# Binding a Strand Edge and Its Flanking Helix on a HicB-like Antitoxin

An exposed β-strand offers backbone hydrogen bonds, but a binder pairing with it must also accommodate the surrounding mixture of nonpolar, polar and charged side chains. This was the problem posed by the target, a HicB-like antitoxin domain-containing protein from Oxalobacteraceae.

Target sequence: MDIPILIQKHGGSRYGVTVPDIPGCTTSGETVDRAMSNATKAIYGHVGQLVEQGKAFELKASEVEYLSREPSYADGIWALVSLDLARLDDPPLG

The starting minibinder, of 84 residues: GELLGVTIFENDDGVAYMITYRDEDEDDPNTTHKIYFGYSPGPIKSTRINLDNFSEEEKKELFEELIEMAEDFLDKLLEKRKAQ

Predicted complex (target, then binder):
Amino acid sequence: MDIPILIQKHGGSRYGVTVPDIPGCTTSGETVDRAMSNATKAIYGHVGQLVEQGKAFELKASEVEYLSREPSYADGIWALVSLDLARLDDPPLG
Amino acid sequence: GELLGVTIFENDDGVAYMITYRDEDEDDPNTTHKIYFGYSPGPIKSTRINLDNFSEEEKKELFEELIEMAEDFLDKLLEKRKAQ
Repeated sequence: MDIPILIQKHGGSRYGVTVPDIPGCTTSGETVDRAMSNATKAIYGHVGQLVEQGKAFELKASEVEYLSREPSYADGIWALVSLDLARLDDPPLG
Repeated sequence: GELLGVTIFENDDGVAYMITYRDEDEDDPNTTHKIYFGYSPGPIKSTRINLDNFSEEEKKELFEELIEMAEDFLDKLLEKRKAQ
């Protein structure tokens, strides 16, 4: 399952990450590569906690074409993080 | 990361890139990422780079260069925002 993320630079030395389909799931990195790694960890951690808590949650992967129509998303680059859905059945350690 | 693919989209107006790579710093070694950057308002031509003849060191250097290019693109977007 590919989850779209938006990477932006807001005026510091860090690259910020927004995950439009998971509100409140944000992170950053010192390089774009680090931001990608941190986003993967943040997404697994966020969704894994919801699964552990037994909350009703539906993970959706929106199409980048539709997301890019939002003016607030116009100023960055898009990336896809590939999730292994089988890992969501195993709670993260820590 | 481990570079798995590079696709170049070009037309008369510009060039855009799609980079596919495996994240080396993950608990899930099969996790792959795709990054899209650059400008191409509609690809007329796409070219996939043949990585078969690249050494592992050459792929690592190319990956680092492509990441820097994406960062430079984001820097240009930030400077454009500031100029407004």

Every structure and binding effect described here came from computation, and none was measured.

In the starting model, binder strand 3 paired with target W78, L80 and S82. Binder helix 1 covered target I7, Y15, V32 and I77, while an acidic binder loop approached target K41 and R87. Each variant was made from, and compared with, the best design so far, called the incumbent.

## The helix, the paired strand and the loop before it

L77I made no difference to predicted binding. Both side chains rested against target D75 and G76 from helix 1, suggesting that this contact tolerated either branching pattern. Leucine stayed.

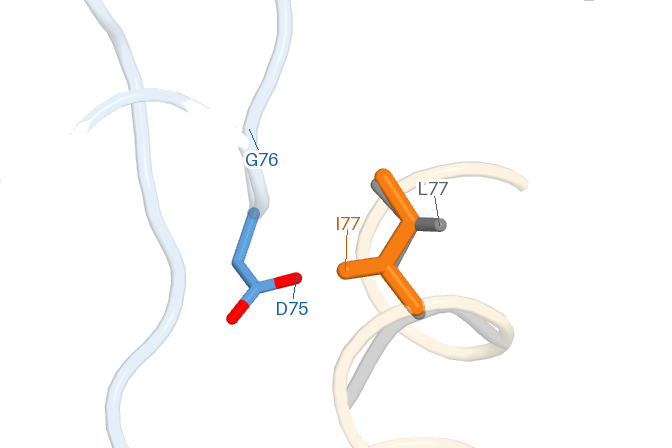
L77I beside target D75 and G76, with the old side chain gray, the new one orange and target residues blue. In every panel, a dashed line is a polar contact in that particular model; only those that persist from model to model count as bonds in the text.

T32L was a predicted improvement and became the incumbent. This strand 3 position kept its backbone hydrogen bond to target S82 and gained no contact of its own. Nearby, binder N30 reached target D84 and binder T31 hydrogen-bonded to target Y44, while some packing on target L80 and V81 disappeared. Leucine may have acted indirectly, by repositioning the preceding loop.

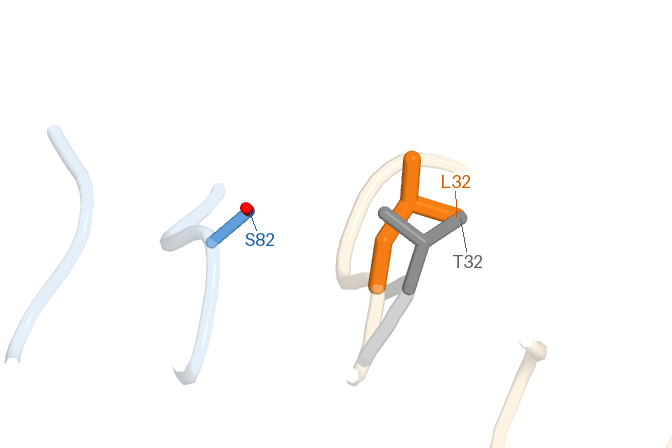
T32L beside target S82.

Once E26D was in the sequence, predicted affinity was unchanged. The shorter loop side chain preserved the incumbent's salt bridge to target R87, so either acid apparently had enough reach. Glutamate was retained.

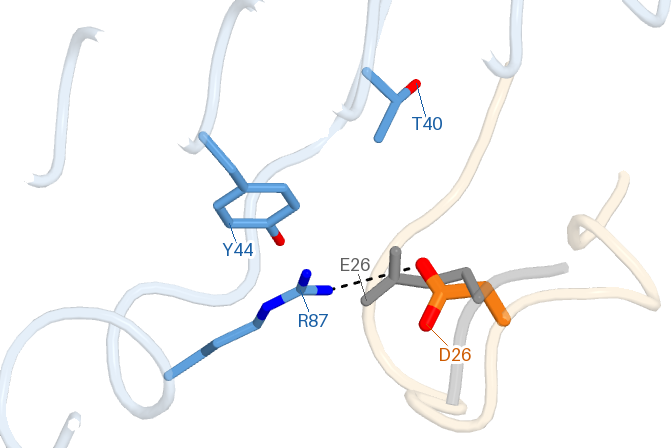
E26D with target T40, Y44 and R87.

With T31K, modelled binding came out weaker. The loop threonine had packed against and hydrogen-bonded to target Y44; lysine instead lay along target S82, L83 and D84, forming a salt bridge with the last. Binder D28 lost target R87, and binder Y21 lost its hydrogen bond to target D33. The new charge pair apparently did not repay these losses.

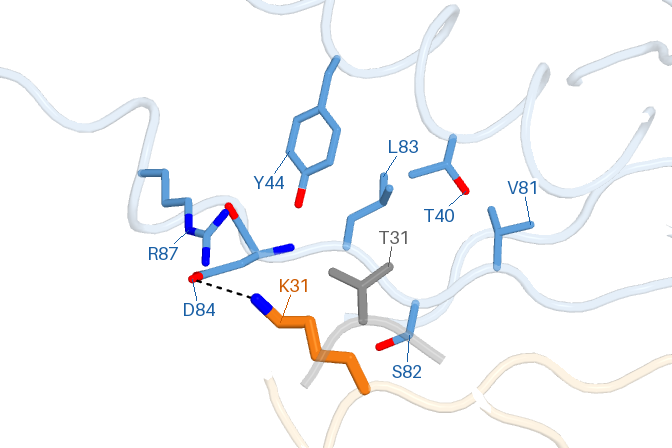
T31K with target Y44, S82, L83, D84 and R87.

The binder bearing Y36S was predicted to engage the target as tightly as the incumbent, which stayed in place. The strand 3 hydrogen bond to target W78 used only backbone atoms and survived removal of the ring.

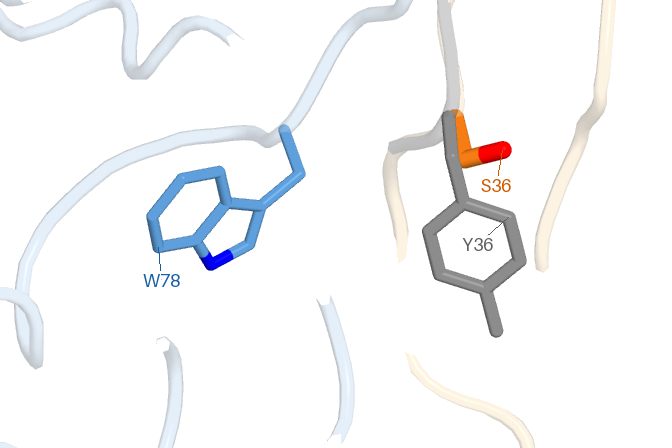
Y36S beside target W78.

D25L/R81H made predicted binding worse. In the loop, leucine exchanged a salt bridge with target R34 for packing against target S37. On helix 1, histidine still touched target D75 but lost arginine's salt bridge to it and its hydrogen bond to the target K9 backbone. Either mutation could have been responsible.

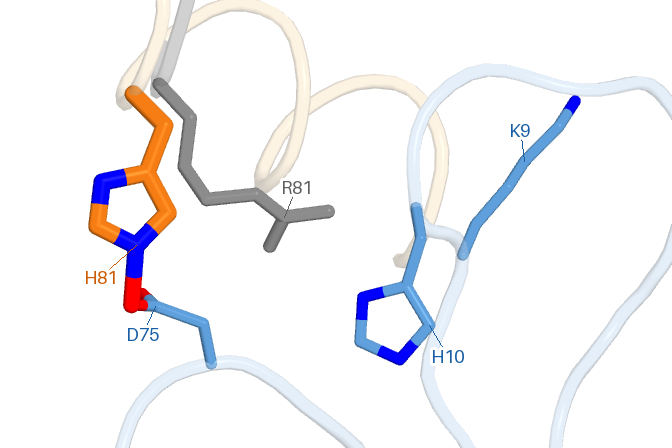
R81H with target K9, H10 and D75.

## Side chains along the paired strand

Y36M brought no computed change from the incumbent and was not kept. Like serine, methionine preserved the backbone pairing with target W78, although binder I35 lost contact with target A79.

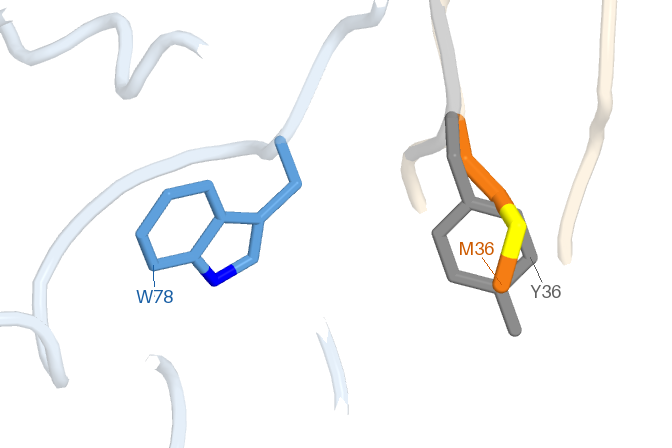
Y36M beside target W78.

Once K34R was introduced, expected affinity stayed level. Arginine reproduced lysine's salt bridge to target D2, along with its packing and backbone bond to target L80. Either long, positive side chain seemed suitable, and lysine remained.

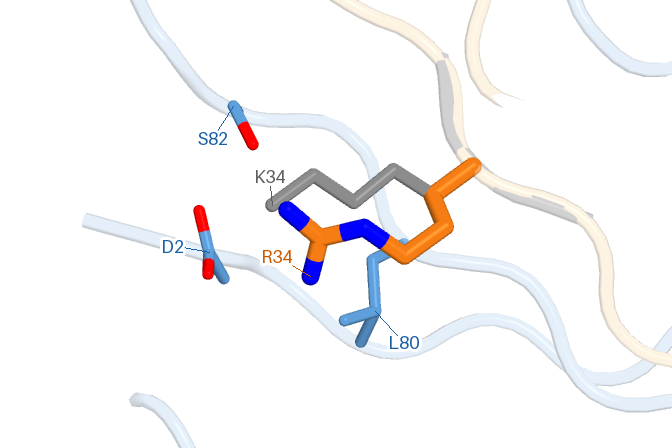
K34R with target D2, L80 and S82.

With L32Y, predicted binding came out about equal to the incumbent's. Tyrosine kept the backbone bond to target S82 and added packing there, while binder D28 lost its salt bridge to target R87. The ring offered no apparent net benefit, so leucine stayed.

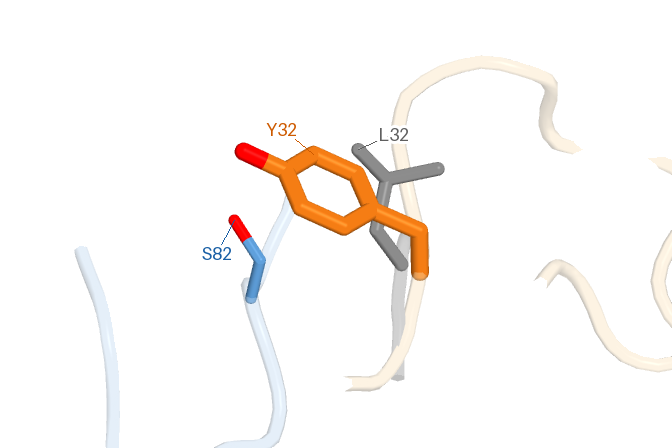
L32Y beside target S82.

## Around the target helix

The binder bearing T31W/R81H was predicted to hold the target less tightly. Tryptophan spread across target T40, K41 and Y44 but gave up threonine's hydrogen bond to the last. Histidine again lacked arginine's polar links to target K9 and D75. Both variants containing R81H thus fared worse, which cast suspicion on it without isolating it.

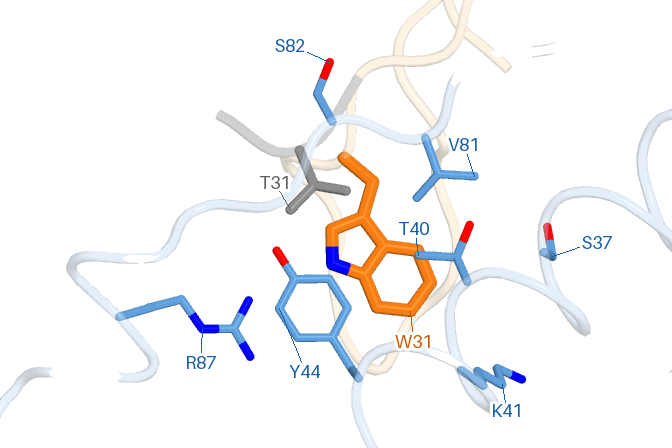
T31W with target T40, K41, Y44 and their neighbors.

Y21F made the binder bind worse in the model. Removing the hydroxyl from this strand 2 residue eliminated its hydrogen bond to target D33, and the ring settled against target M36. Binder T31 also lost its hold on target Y44. The hydroxyl probably supplied a polar anchor that nonpolar packing could not replace.

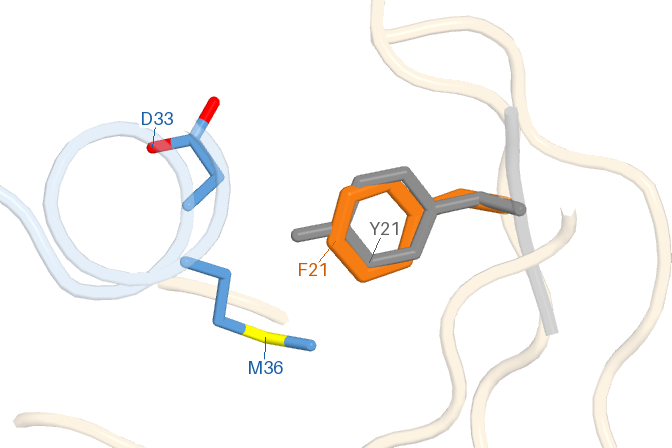
Y21F with target D33 and M36.

I35V/L78K was a predicted step back from the incumbent. On strand 3, valine still touched target M36 and A79. On helix 1, lysine kept contact with target K9 but replaced packing against target H10 with a hydrogen bond to its backbone. Poorer nonpolar coverage at either site was plausible, but the contacts did not settle the cause.

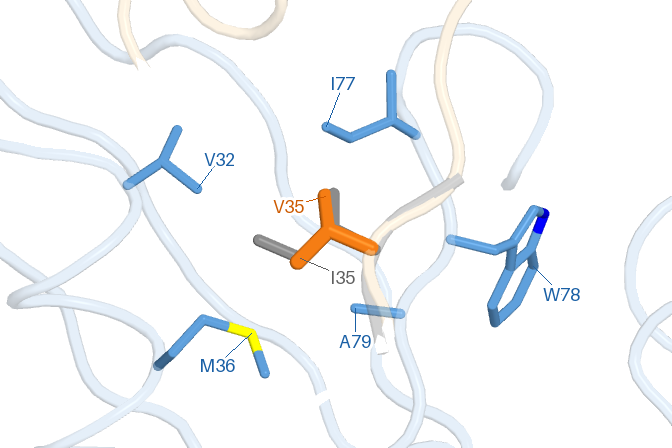
I35V with target V32, M36, I77, W78 and A79.

Once H33Y/Y39R was in place, computed affinity was unchanged, and the pair was not carried forward. On strand 3, tyrosine kept histidine's contact with target M36 and hydrogen bond to target T40, adding packing against target T40 and V81. Binder loop position 39 made no lasting target contact with either side chain.

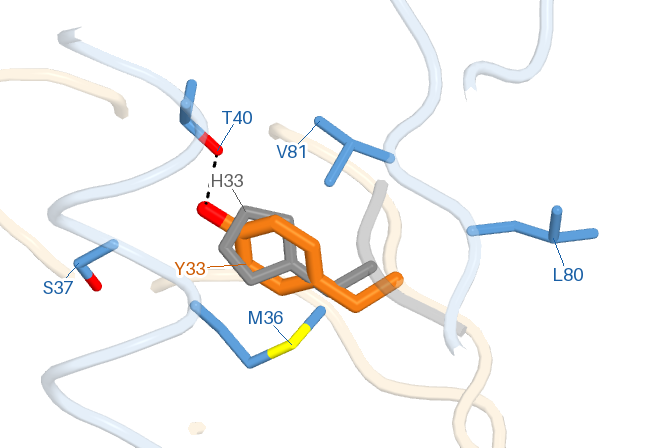
H33Y with target M36, T40 and V81.

With D28N/H33Y, predicted binding came out stronger, and both mutations joined T32L in the incumbent. The loop aspartate had paired with target R87 but also sat near the like charge of target D84. Neutral asparagine instead lay against target T40 and K41 and hydrogen-bonded to the target S37 backbone, while binder D27 gained a salt bridge to target K41.

Tyrosine kept the bond to target T40, touched target V81 and added a hydrogen bond to the target M36 backbone. The loop released target Y44 and D84. Since H33Y had brought no gain alongside Y39R, relief of repulsion and a reseated loop were plausible contributors, but D28N was never tested alone.

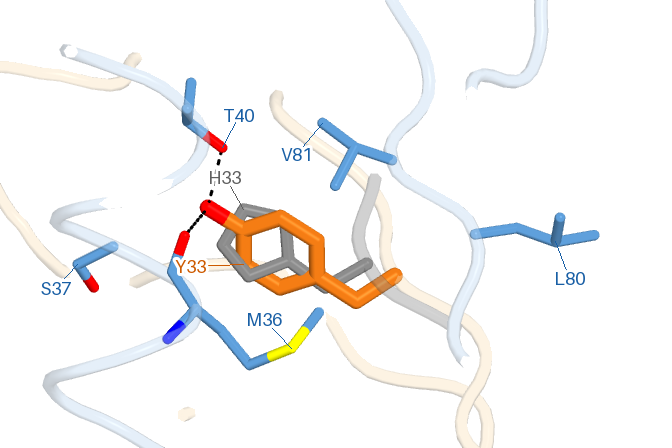
H33Y with target M36, S37, T40 and V81.

## Contacts across the loop, strand and helix

The binder bearing D23Q/E71Q was expected to engage the target less tightly than the new incumbent. Binder Q23 lost the loop aspartate's hydrogen bond to target S37 and only grazed target D33 and S37, while neighboring loop residues lost contacts with target K41. On helix 1, Q71 preserved glutamate's packing on target Y15, T31 and V32 and its bond to the V32 backbone. The contacts pointed toward position 23, though the mutations were not separated.

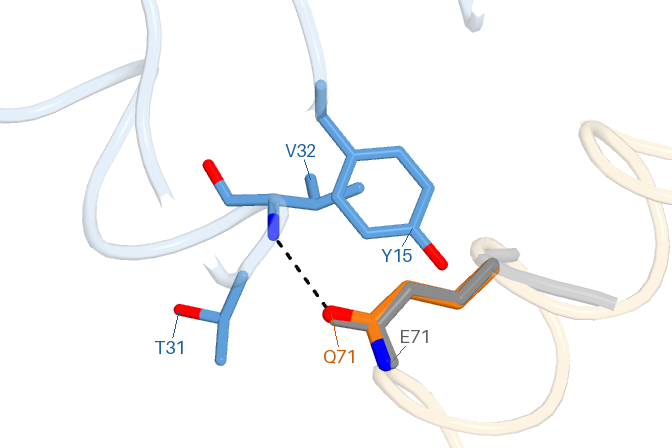
E71Q with target Y15, T31 and V32.

Y36S, tried on this incumbent, again made no predicted difference and was not adopted. Backbone pairing with target W78 persisted, reinforcing the inference that this side chain contributed little.

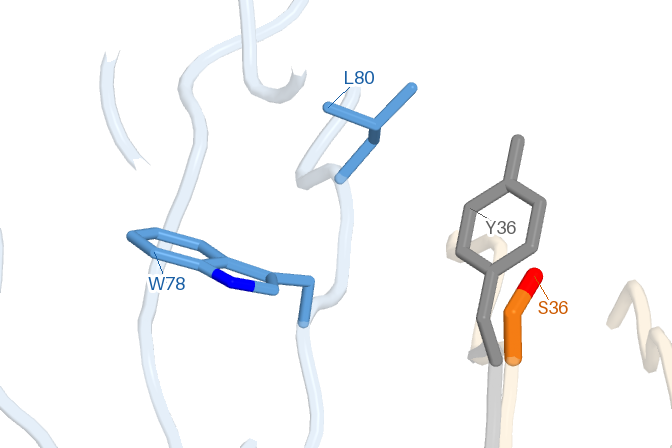
Y36S with target W78 and L80.

Y33F was a computed regression from the incumbent. Phenylalanine still lay against target M36 and V81 but could not hydrogen-bond to target T40 or the M36 backbone. Because only the hydroxyl was removed, the result suggested that ring packing alone did not satisfy this partly polar site.

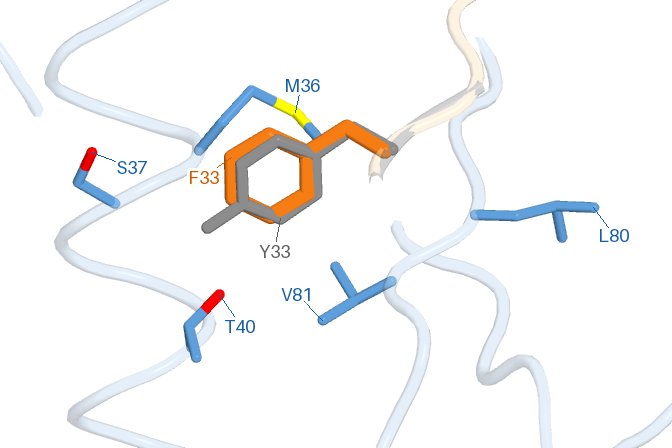
Y33F with target M36, T40 and V81.

Once N28Q/L77S was in the sequence, predicted affinity was lower. Glutamine retained asparagine's contacts with target S37, T40 and K41, whereas the small, polar serine lost leucine's packing on target D75 and G76. That loss was the simplest explanation, although binder Y33 also lost its bond to the target M36 backbone, and neither mutation was isolated.

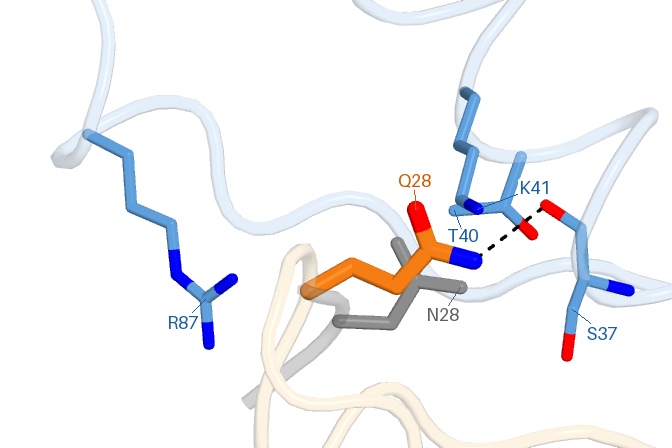
N28Q with target S37, T40, K41 and R87.

## The interface as a whole

The best design carried D28N/T32L/H33Y and was predicted to be a far better binder than the starting design.

Its sequence: GELLGVTIFENDDGVAYMITYRDEDEDNPNTLYKIYFGYSPGPIKSTRINLDNFSEEEKKELFEELIEMAEDFLDKLLEKRKAQ

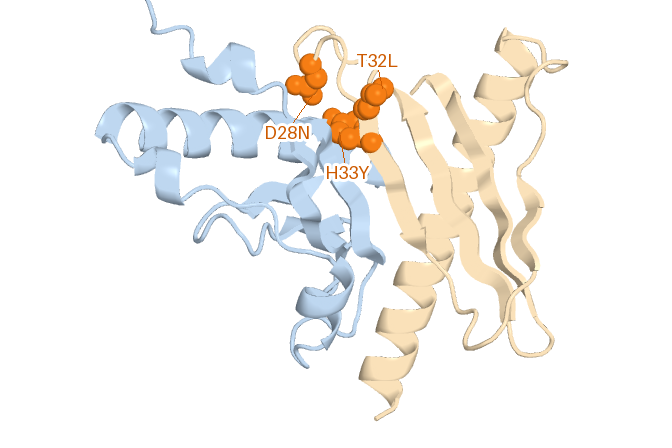
The whole final complex, with the target pale blue, the binder pale orange and the side chains changed by D28N/T32L/H33Y as orange spheres.

The predictions favored a binder whose positions 32, 34 and 36 paired through their backbones with target S82, L80 and W78. Leucine or tyrosine suited position 32, lysine or arginine suited 34, and 36 accepted tyrosine, serine or methionine. Against the target helix, they favored tyrosines at binder positions 21 and 33, with a loop offering aspartates at 23, 25 and 27 and a neutral asparagine at 28.

On binder helix 1, the favored design kept nonpolar contacts through I67, F73 and L74, which were never varied. Leucine or isoleucine served at 77, while support for binder L78 and R81 came only from paired mutations. The predictions argued against removing the hydroxyl at 21 or 33, placing lysine at 31 and, less certainly, trading established hydrogen bonds or salt bridges for packing alone.